Biochemist: Which surface of the target does the binder cover?

Structural biologist: The target is an archaeal alpha-galactosidase NEW3 domain-containing protein, possibly just one domain of it. The binder, a 64-residue minibinder, lays two helices across several strands, an adjoining loop and the N-terminal segment. All the structures and outcomes here come from prediction, so real binding may differ.

Biochemist: The target sequence is: MKLLDIFGKKDVGEELTKKIPYGMKLSFHPYRLNANKMESVMLIIELKNLKEEVLLTSVVVQLPKNLGFDQTALSNAREIRLGELRPGEEKVVKVEVWGNPRTDAGEYPVDVTAICHYRNYGYMLNAEKKNVVLRAV

The starting binder, our first parent, is: MTRRELKERLLREAARGFRAANAEDAAKEPRSPVEKLRGFLEIFARYQALIRLIEEIPEDEDDQ

Predicted structure:
């Protein structure tokens, strides 16, 4: 069945068949956060376009309670617009993740979703979600 | 109509439905990045489930 012939513009049907558009590797550097301190680590997102077409790409990072993207911790979600990724193109995104005096020792799941868009960033076609655990010690 | 032709028609209707639902959700105002993503993921999961059911329709007897 060739869903490509049906849609005309984007292969929406191919995306619905659960083909994974991105290779994504997540890590922290350093890989542990000091508990109960106003300190940060770097979340490293390595993203590769696995498709044979250009993908308009964004990333959404979602932090659990008691982590922030800066010392204010006013937001726990951040959208990063990466533009178009060519077939096989890799990008590395680095995001600071901050603890604070209330960040007790424990495990903190961080969700990262890579999103493929059509038309513009307001239209989502596919998404690949992964999580990574940040340990505070 | 053959089972193959039925599957193709159902897939076309599913794709049209997904595009329409996706566009309607994208037009909502205003939402945080998390809310937008949640809305999309719900729609995407619904249509993926539908596609899986359609793909399970056997074709072998209707191709003769």
């Amino acid at each position: 069945m060739k869903l490509l012939d049906i849609f005309g513009k984007k292969d929406v049907g191919e995306e619905l068949t659960k083909k994974i558009p991105y290779g994504m590797k997540l890590s922290f550097h350093p890989y542990r956060l000091n508990a109960n301190k106003m300190e940060s680590v770097m979340l490293i997102i390595e993203l590769k376009n696995l498709k044979e077409e250009v993908l308009l790409t964004s990333v959404v990072v979602q932090l659990p309670k008691n982590l922030g993207f800066d010392q204010t911790a006013l937001s726990n979600a951040r959208e990063i617009r990466l533009g178009e990724l060519r077939p096989g193109e890799e990008k590395v995104v680095k995001v600071e993740v901050w603890g604070n005096p209330r960040t007790d020792a424990g495990e903190y799941p961080v969700d990262v979703t890579a999103i493929c868009h059509y038309r513009n960033y307001g239209y989502m076609l596919n998404a690949e979600k992964k999580n990574v655990v940040l340990r505070a010690v | 109509m053959t089972r193959r032709e039925l599957k193709e028609r159902l897939l076309r209707e599913a794709a049209r439905g997904f595009r329409a639902a996706n566009a309607e959700d994208a037009a909502k105002e205003p939402r945080s990045p998390v809310e937008k993503l949640r809305g999309f993921l719900e729609i995407f999961a619904r249509y993926q489930a539908l596609i899986r059911l359609i793909e399970e329709i056997p074709e072998d007897e209707d191709d003769q």

What happens with F18M and F40L together?

Structural biologist: Phe18, on the binder's first helix, rests against the target's Leu16, while Phe40, on the second, covers Met124, Leu125 and Asn126. The modelled interaction gets weaker, and the mutant has no reliable placement. Two rings go at once, so I can't blame either mutation individually.

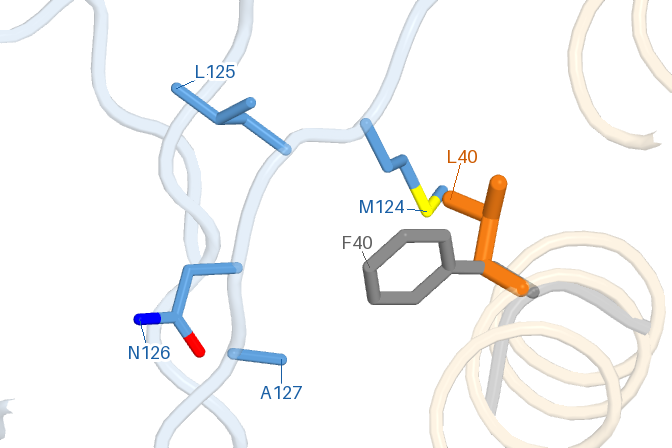
F40L, with the mutant overlaid on the parent's pose, shows the old side chain in gray, the new in orange, and target residues Met124 to Ala127 in blue. Here and below, any dashes link polar atoms that lie close in one sampled model; only those that persist from model to model count as bonds in the text.

Biochemist: And F18I alone?

Structural biologist: This swaps the ring touching the target's Leu16 for a branched aliphatic group. Again the modelled interaction weakens, with no trustworthy pose. Isoleucine is still hydrophobic, so the position probably depends on phenylalanine's reach or flat shape.

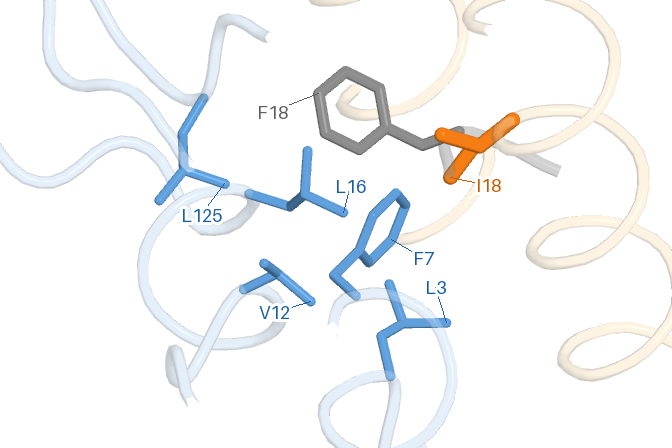
F18I is shown with target residues including Phe7, Leu16 and Leu125.

Biochemist: What about Q48L, on the second helix?

Structural biologist: Gln48 lies against the target's Leu16 and Lys18. Leucine makes the modelled interaction weaker and leaves the docking uncertain. A polar amide may suit this partly charged stretch better than a purely hydrophobic group.

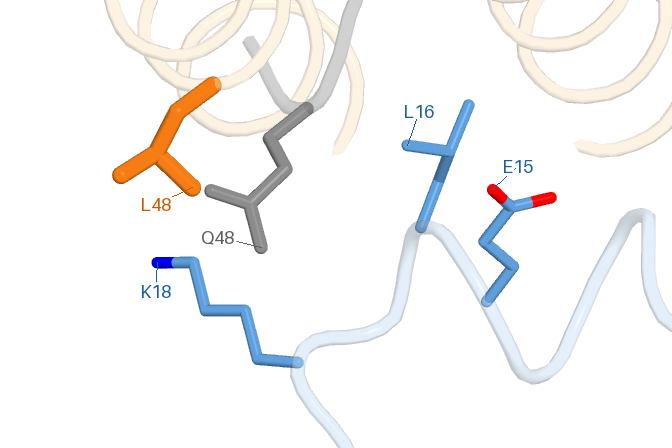
Q48L is shown with the target's Glu15, Leu16 and Lys18.

Biochemist: How does A23L with L37Y fare?

Structural biologist: Ala23, on the first helix, only grazes the target's Tyr118 and Tyr123, while Leu37, on the second, sits on Thr113 and Ile115. The modelled interaction gets much weaker, and no dependable pose emerges. Both side chains grow, so crowding is plausible at either site.

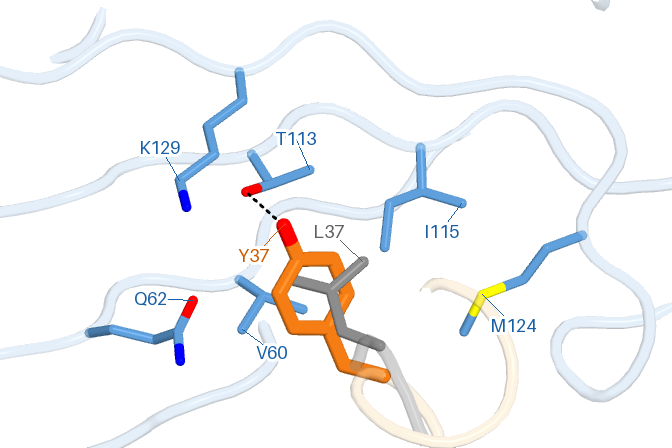
L37Y is shown with target residues including Val60, Thr113 and Ile115.

Biochemist: What does E8Q do?

Structural biologist: Glu8, early in the first helix, touches the target's Met1. Removing its charge leaves the modelled interaction essentially unchanged. Gln8 makes no consistent contact, suggesting that this position contributes little. The parent stays.

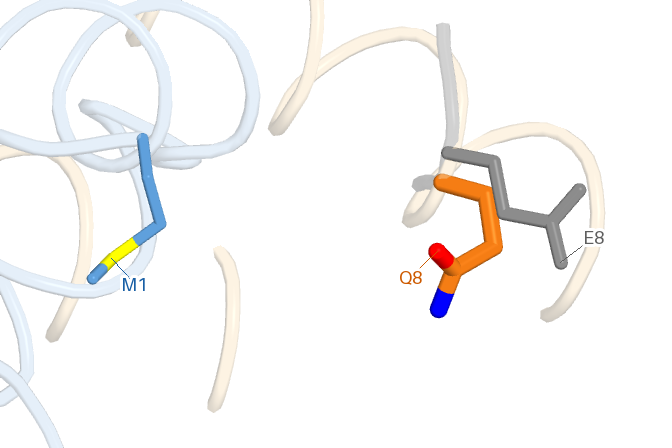
E8Q is shown with the target's Met1.

Biochemist: And V34I with K36Y?

Structural biologist: Both sit near the start of the second helix, Val34 against the target's Gln62 and Lys36 near the similarly charged Arg81. The modelled interaction is far weaker. Removing a possible repulsion sounds helpful, but the added bulk may cost more. Without a credible pose or separate mutants, I can't tell.

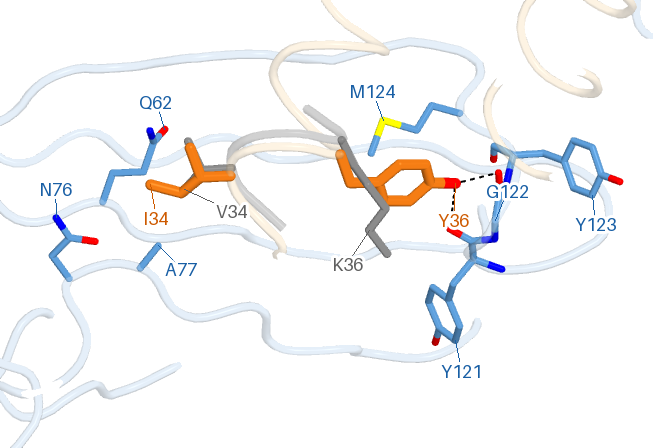
K36Y and V34I are shown with target residues including Gln62, Ala77 and Tyr123.

Biochemist: What about L37H by itself?

Structural biologist: Leu37 is the side chain lying on the target's Thr113 and Ile115. With histidine, the modelled interaction weakens sharply and the binder can't be placed with confidence. That strand surface likely favors aliphatic carbon over a polar ring, which could also apply to the earlier tyrosine.

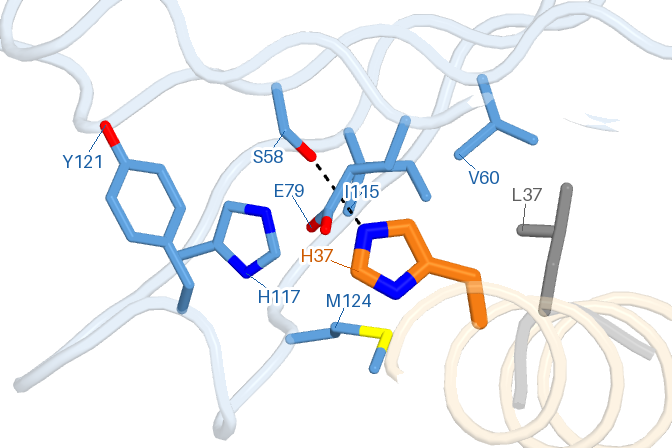
L37H is shown with target residues including Val60, Ile115 and Met124.

Biochemist: Next, V34A with I51L?

Structural biologist: Val34 meets the target's Gln62, and Ile51, far along the same helix, meets Leu16. The modelled interaction holds about level, so the parent stays. Ala34 just brushes Gln62 and Ala77, Leu51 reaches Leu16 and Thr17, and the binder's Pro33 picks up Val60. Small gains and losses may cancel.

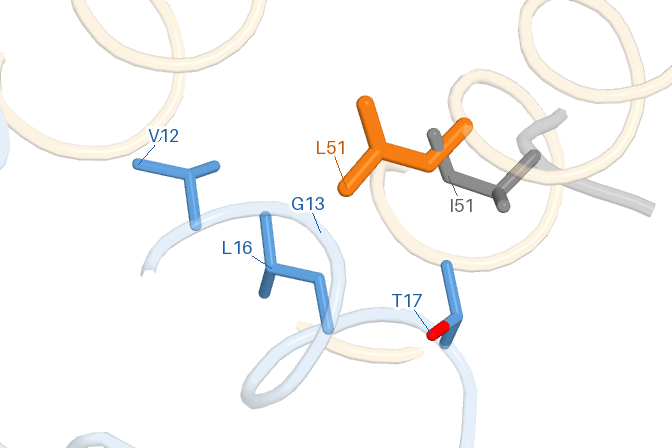
I51L is shown with the target's Val12, Gly13, Leu16 and Thr17.

Biochemist: What happens with P33I?

Structural biologist: Pro33, at the start of the second helix, leans on the target's Glu79. The modelled interaction gets stronger, and this mutant becomes the parent. Ile33 keeps Glu79 and adds Val60, although the binder's Arg12 loses Ile6. Isoleucine projects farther than proline's ring, probably burying more hydrophobic surface on the strands.

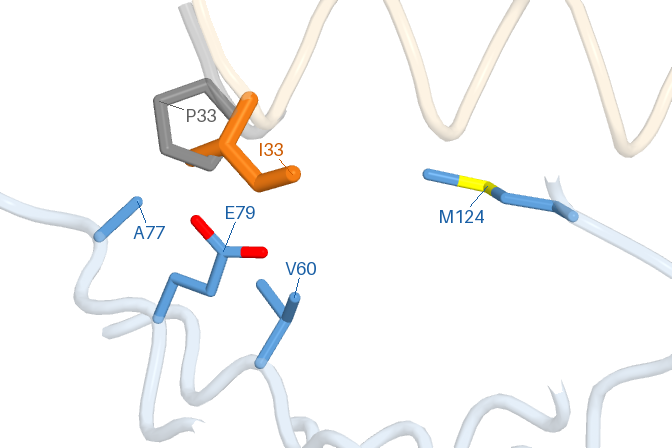
P33I is shown with the target's Val60, Ala77, Glu79 and Met124.

Biochemist: On that parent, what about F40L with I51V?

Structural biologist: Phe40 spans the target's Met124 to Asn126, and Ile51 touches Leu16. The pair strengthens the modelled interaction, and both mutations carry forward. Leu40 contacts only Met124, while Val51 contacts Val12 and Leu16. The binder's Leu37 loses Met124, but Phe18 gains Leu125, and Asn22 gains Tyr118 and Tyr123. Smaller side chains may let the first helix settle closer. F40L also appeared in a weaker mutant, so its company may matter.

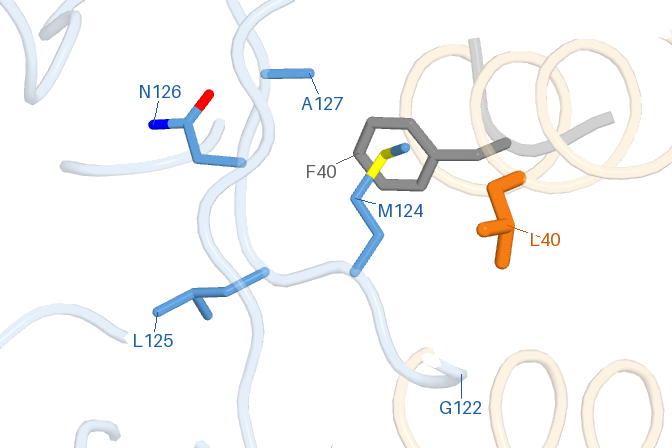
F40L is shown with target residues including Met124, Leu125 and Asn126.

Biochemist: And F44L, a helical turn along?

Structural biologist: Phe44 now touches the target's Leu16, Leu125 and Asn126. Leucine gives a stronger modelled interaction and joins the parent. Leu44 lies on Met124, Asn126 and Ala127. The binder's Gln48 trades a hydrogen bond to Leu16's backbone for one to Asn126, and Leu11 loses Lys9. The smaller side chain seems to fit this strand better.

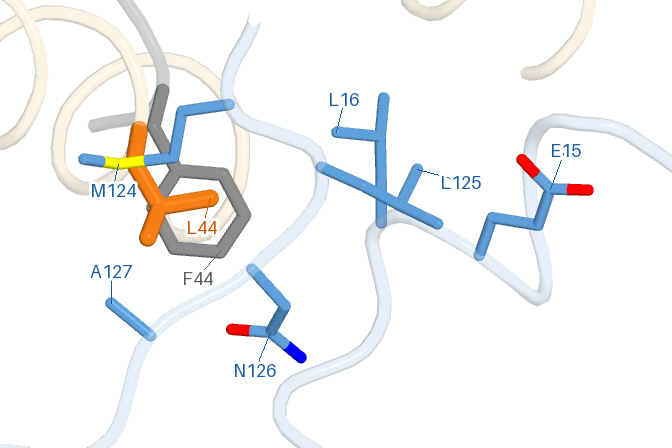
F44L is shown with target residues including Leu16, Met124, Asn126 and Ala127.

Biochemist: What does Q48E do?

Structural biologist: Gln48 rests on the target's Leu16 and Lys18 and hydrogen-bonds to Asn126. The modelled interaction gets weaker. Glu48 touches only Thr17, while the binder's Ile33 moves from Arg78 to Glu79. Neither glutamate nor the earlier leucine can donate a side-chain hydrogen bond, which may be what glutamine offers.

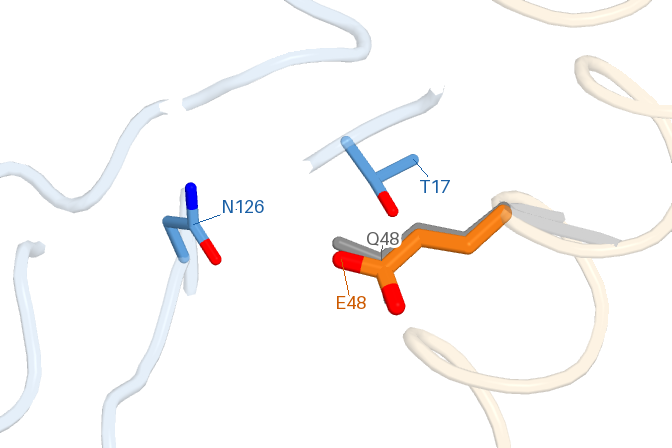
Q48E, with the parent overlaid on the mutant's pose, is shown with the target's Thr17 and Asn126.

Biochemist: How about N22I?

Structural biologist: Asn22, on the first helix, nestles against the target's Tyr118 and Tyr123 and hydrogen-bonds to the backbone of Met124. A much weaker modelled interaction results. The binder adopts a different pose, where Ile22 has no lasting contact. That hydrogen bond, which isoleucine can't make, probably helps position the helix.

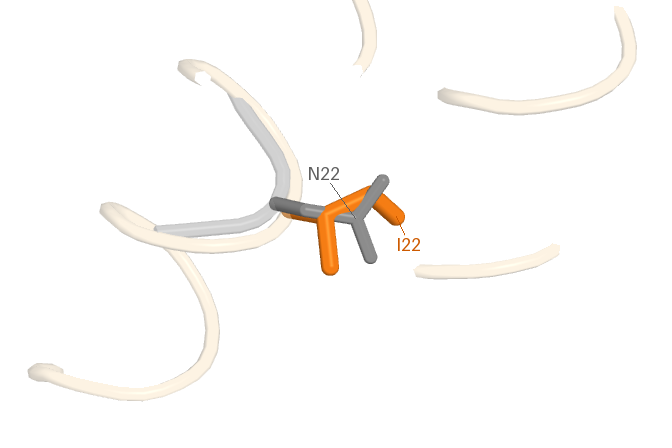
N22I is shown with the parent overlaid on the mutant's pose and no target residue near enough to draw.

Biochemist: And N22A with L37R?

Structural biologist: Asn22 has those same partners, and Leu37 now sits on the target's Val60 and Thr113. The modelled interaction drops steeply. The binder shifts, and neither new residue holds a contact. Its Ala26 leaves Tyr123, and Ile33 leaves Val60 and Ala77. Losing the amide or putting charge on a hydrophobic patch could each be responsible.

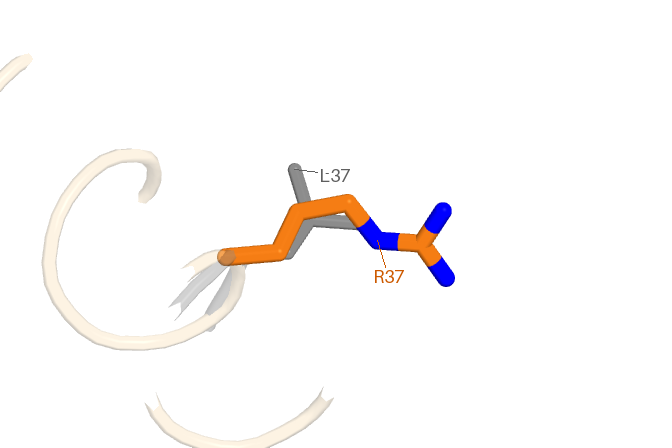
L37R is shown with the parent overlaid on the mutant's pose and no target residue within drawing range.

Biochemist: What about A15Y with L41V?

Structural biologist: Ala15, on the first helix, touches the target's Val12, and Leu41, on the second, touches Met124. The modelled interaction grows stronger, making this the new parent. Tyr15 lies along Asp11, Gly13 and Glu14 and hydrogen-bonds to Glu14's backbone, while Val41 hardly reaches Met124. The pose shifts: the binder's Phe18 and Tyr47 gain Thr17, Phe18 leaves Leu16, Ile33 swaps Arg78 for Glu79, and Gln48 loses its bond to Asn126. Tyrosine looks like the contributor, though this pair can't establish that.

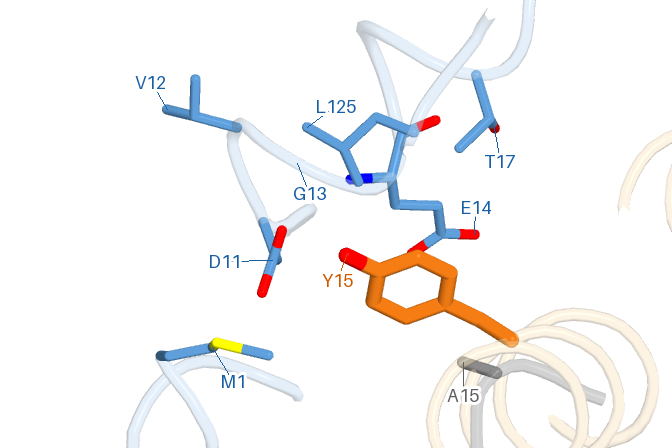
A15Y is shown with target residues including Asp11, Gly13, Glu14 and Thr17.

Biochemist: How does A23S with Y47K fare?

Structural biologist: Ala23 skims the target's Tyr123, and Tyr47, on the second helix, rests on Thr17. The modelled interaction becomes far weaker, without a convincing pose. Losing the ring may matter, but Ala23 has changed in another much weaker mutant too, so the cause stays open.

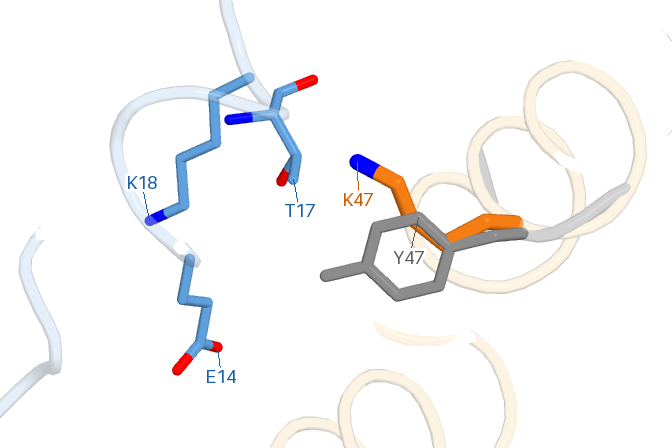
Y47K, with the mutant overlaid on the parent's pose, is shown with the target's Glu14, Thr17 and Lys18.

Biochemist: And N22M with L40F?

Structural biologist: Asn22 still contacts the target's Tyr118, Tyr123 and Met124 backbone, and Leu40 touches Met124. Together the mutations greatly weaken the modelled interaction. Phe40 regains Leu125 and Asn126, but Met22 only brushes Met124. As the pose shifts, the binder's Ala26 loses Tyr123 and Ile33 loses Ala77. Every Asn22 replacement lacks the hydrogen bond, though the restored ring may share the blame.

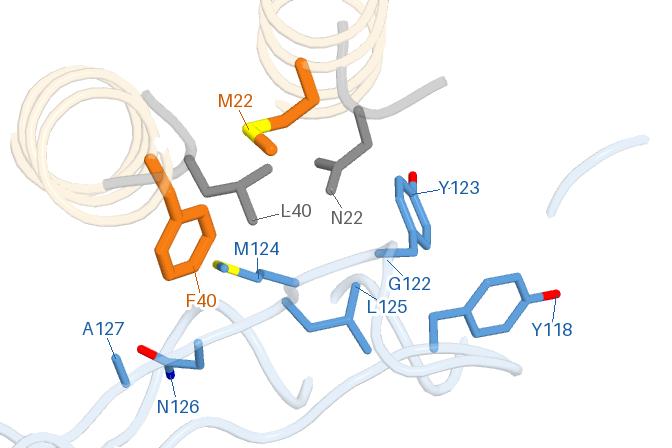
L40F and N22M are shown with target residues including Tyr118, Tyr123, Met124 and Asn126.

Biochemist: What does Y15A do, with Val41 retained?

Structural biologist: Tyr15 covers the target's Asp11, Gly13 and Glu14, with its hydrogen bond to the backbone. Without it, the modelled interaction is much weaker. Ala15 touches only Val12, and the binder shifts. Its Phe18 moves to Val12 and Leu16, Arg19 gains Val12, Tyr47 loses Thr17 and Ile33 loses Ala77. This isolates the tyrosine as important to the parent.

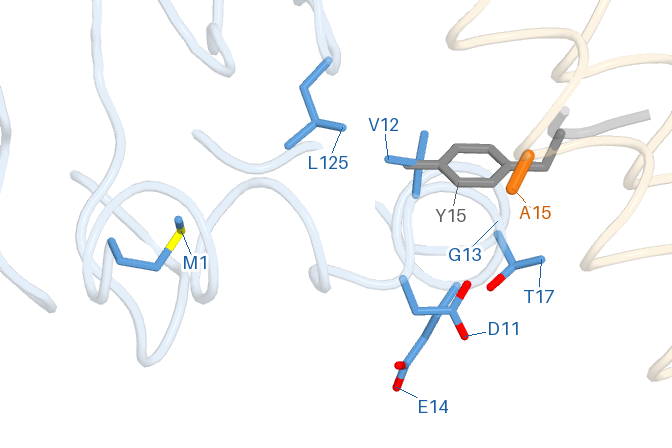
Y15A is shown with target residues including Asp11, Val12, Gly13 and Glu14.

Biochemist: And Y15K?

Structural biologist: This replaces the ring beside the target's acidic Asp11 and Glu14 with a positive charge. The modelled interaction weakens substantially. Lys15 touches Glu15 instead, and the pose moves. The binder's Phe18 and Tyr47 slip from Thr17 to Leu16, Asn22 loses Tyr123, and Lys36 gains Gly122. Charge apparently can't replace tyrosine's broad ring and hydrogen bond.

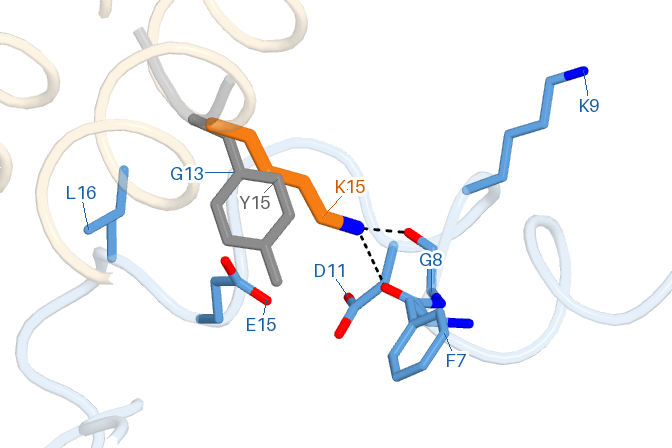
Y15K is shown with target residues including Asp11, Gly13, Glu15 and Leu16.

Biochemist: Which design is best overall?

Structural biologist: The one carrying A15Y, P33I, F40L, L41V, F44L and I51V. Its modelled interaction is far stronger than the starting binder's, and its interface is confidently predicted. Its sequence is: MTRRELKERLLREAYRGFRAANAEDAAKEPRSIVEKLRGLVEILARYQALVRLIEEIPEDEDDQ

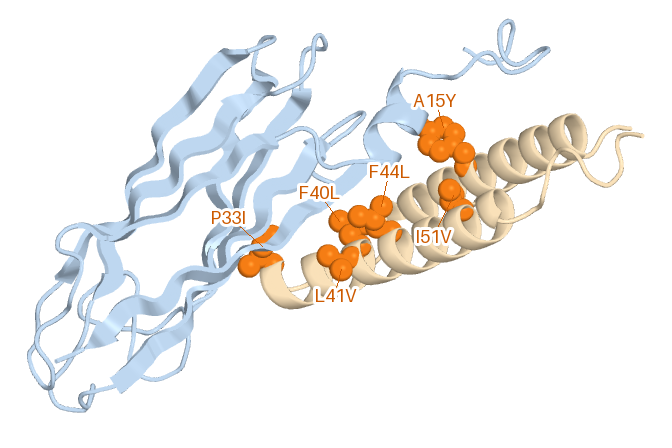
The final complex shows the target in pale blue, the binder in pale orange, and side chains that differ from the start as orange spheres.

Biochemist: So what does this target want from a binder?

Structural biologist: On the first helix, the predictions favor tyrosine at 15, lying over the target's Asp11, Gly13 and Glu14, and phenylalanine at 18, against Thr17 and Leu125. Asparagine at 22 bonds to Met124's backbone beside Tyr118 and Tyr123. The binder's Arg19 and Ala26 also meet those tyrosines, though neither is varied.

On the second helix, they favor aliphatic side chains: isoleucine at 33 on the target's Val60, Ala77 and Glu79, leucine at 37 on Val60, Thr113 and Ile115, and leucines at 40 and 44 around Met124. The binder's Tyr47 rests on Thr17, and Gln48 hydrogen-bonds to that residue's backbone. The evidence for positions 40 and 47 comes only from paired mutations.

The predictions argue against replacing Tyr15, Phe18, Asn22 or Gln48 in the binder, and against polar or charged groups at 37. Along the strand near the target's Asn126, they favor a compact leucine over a bulky ring.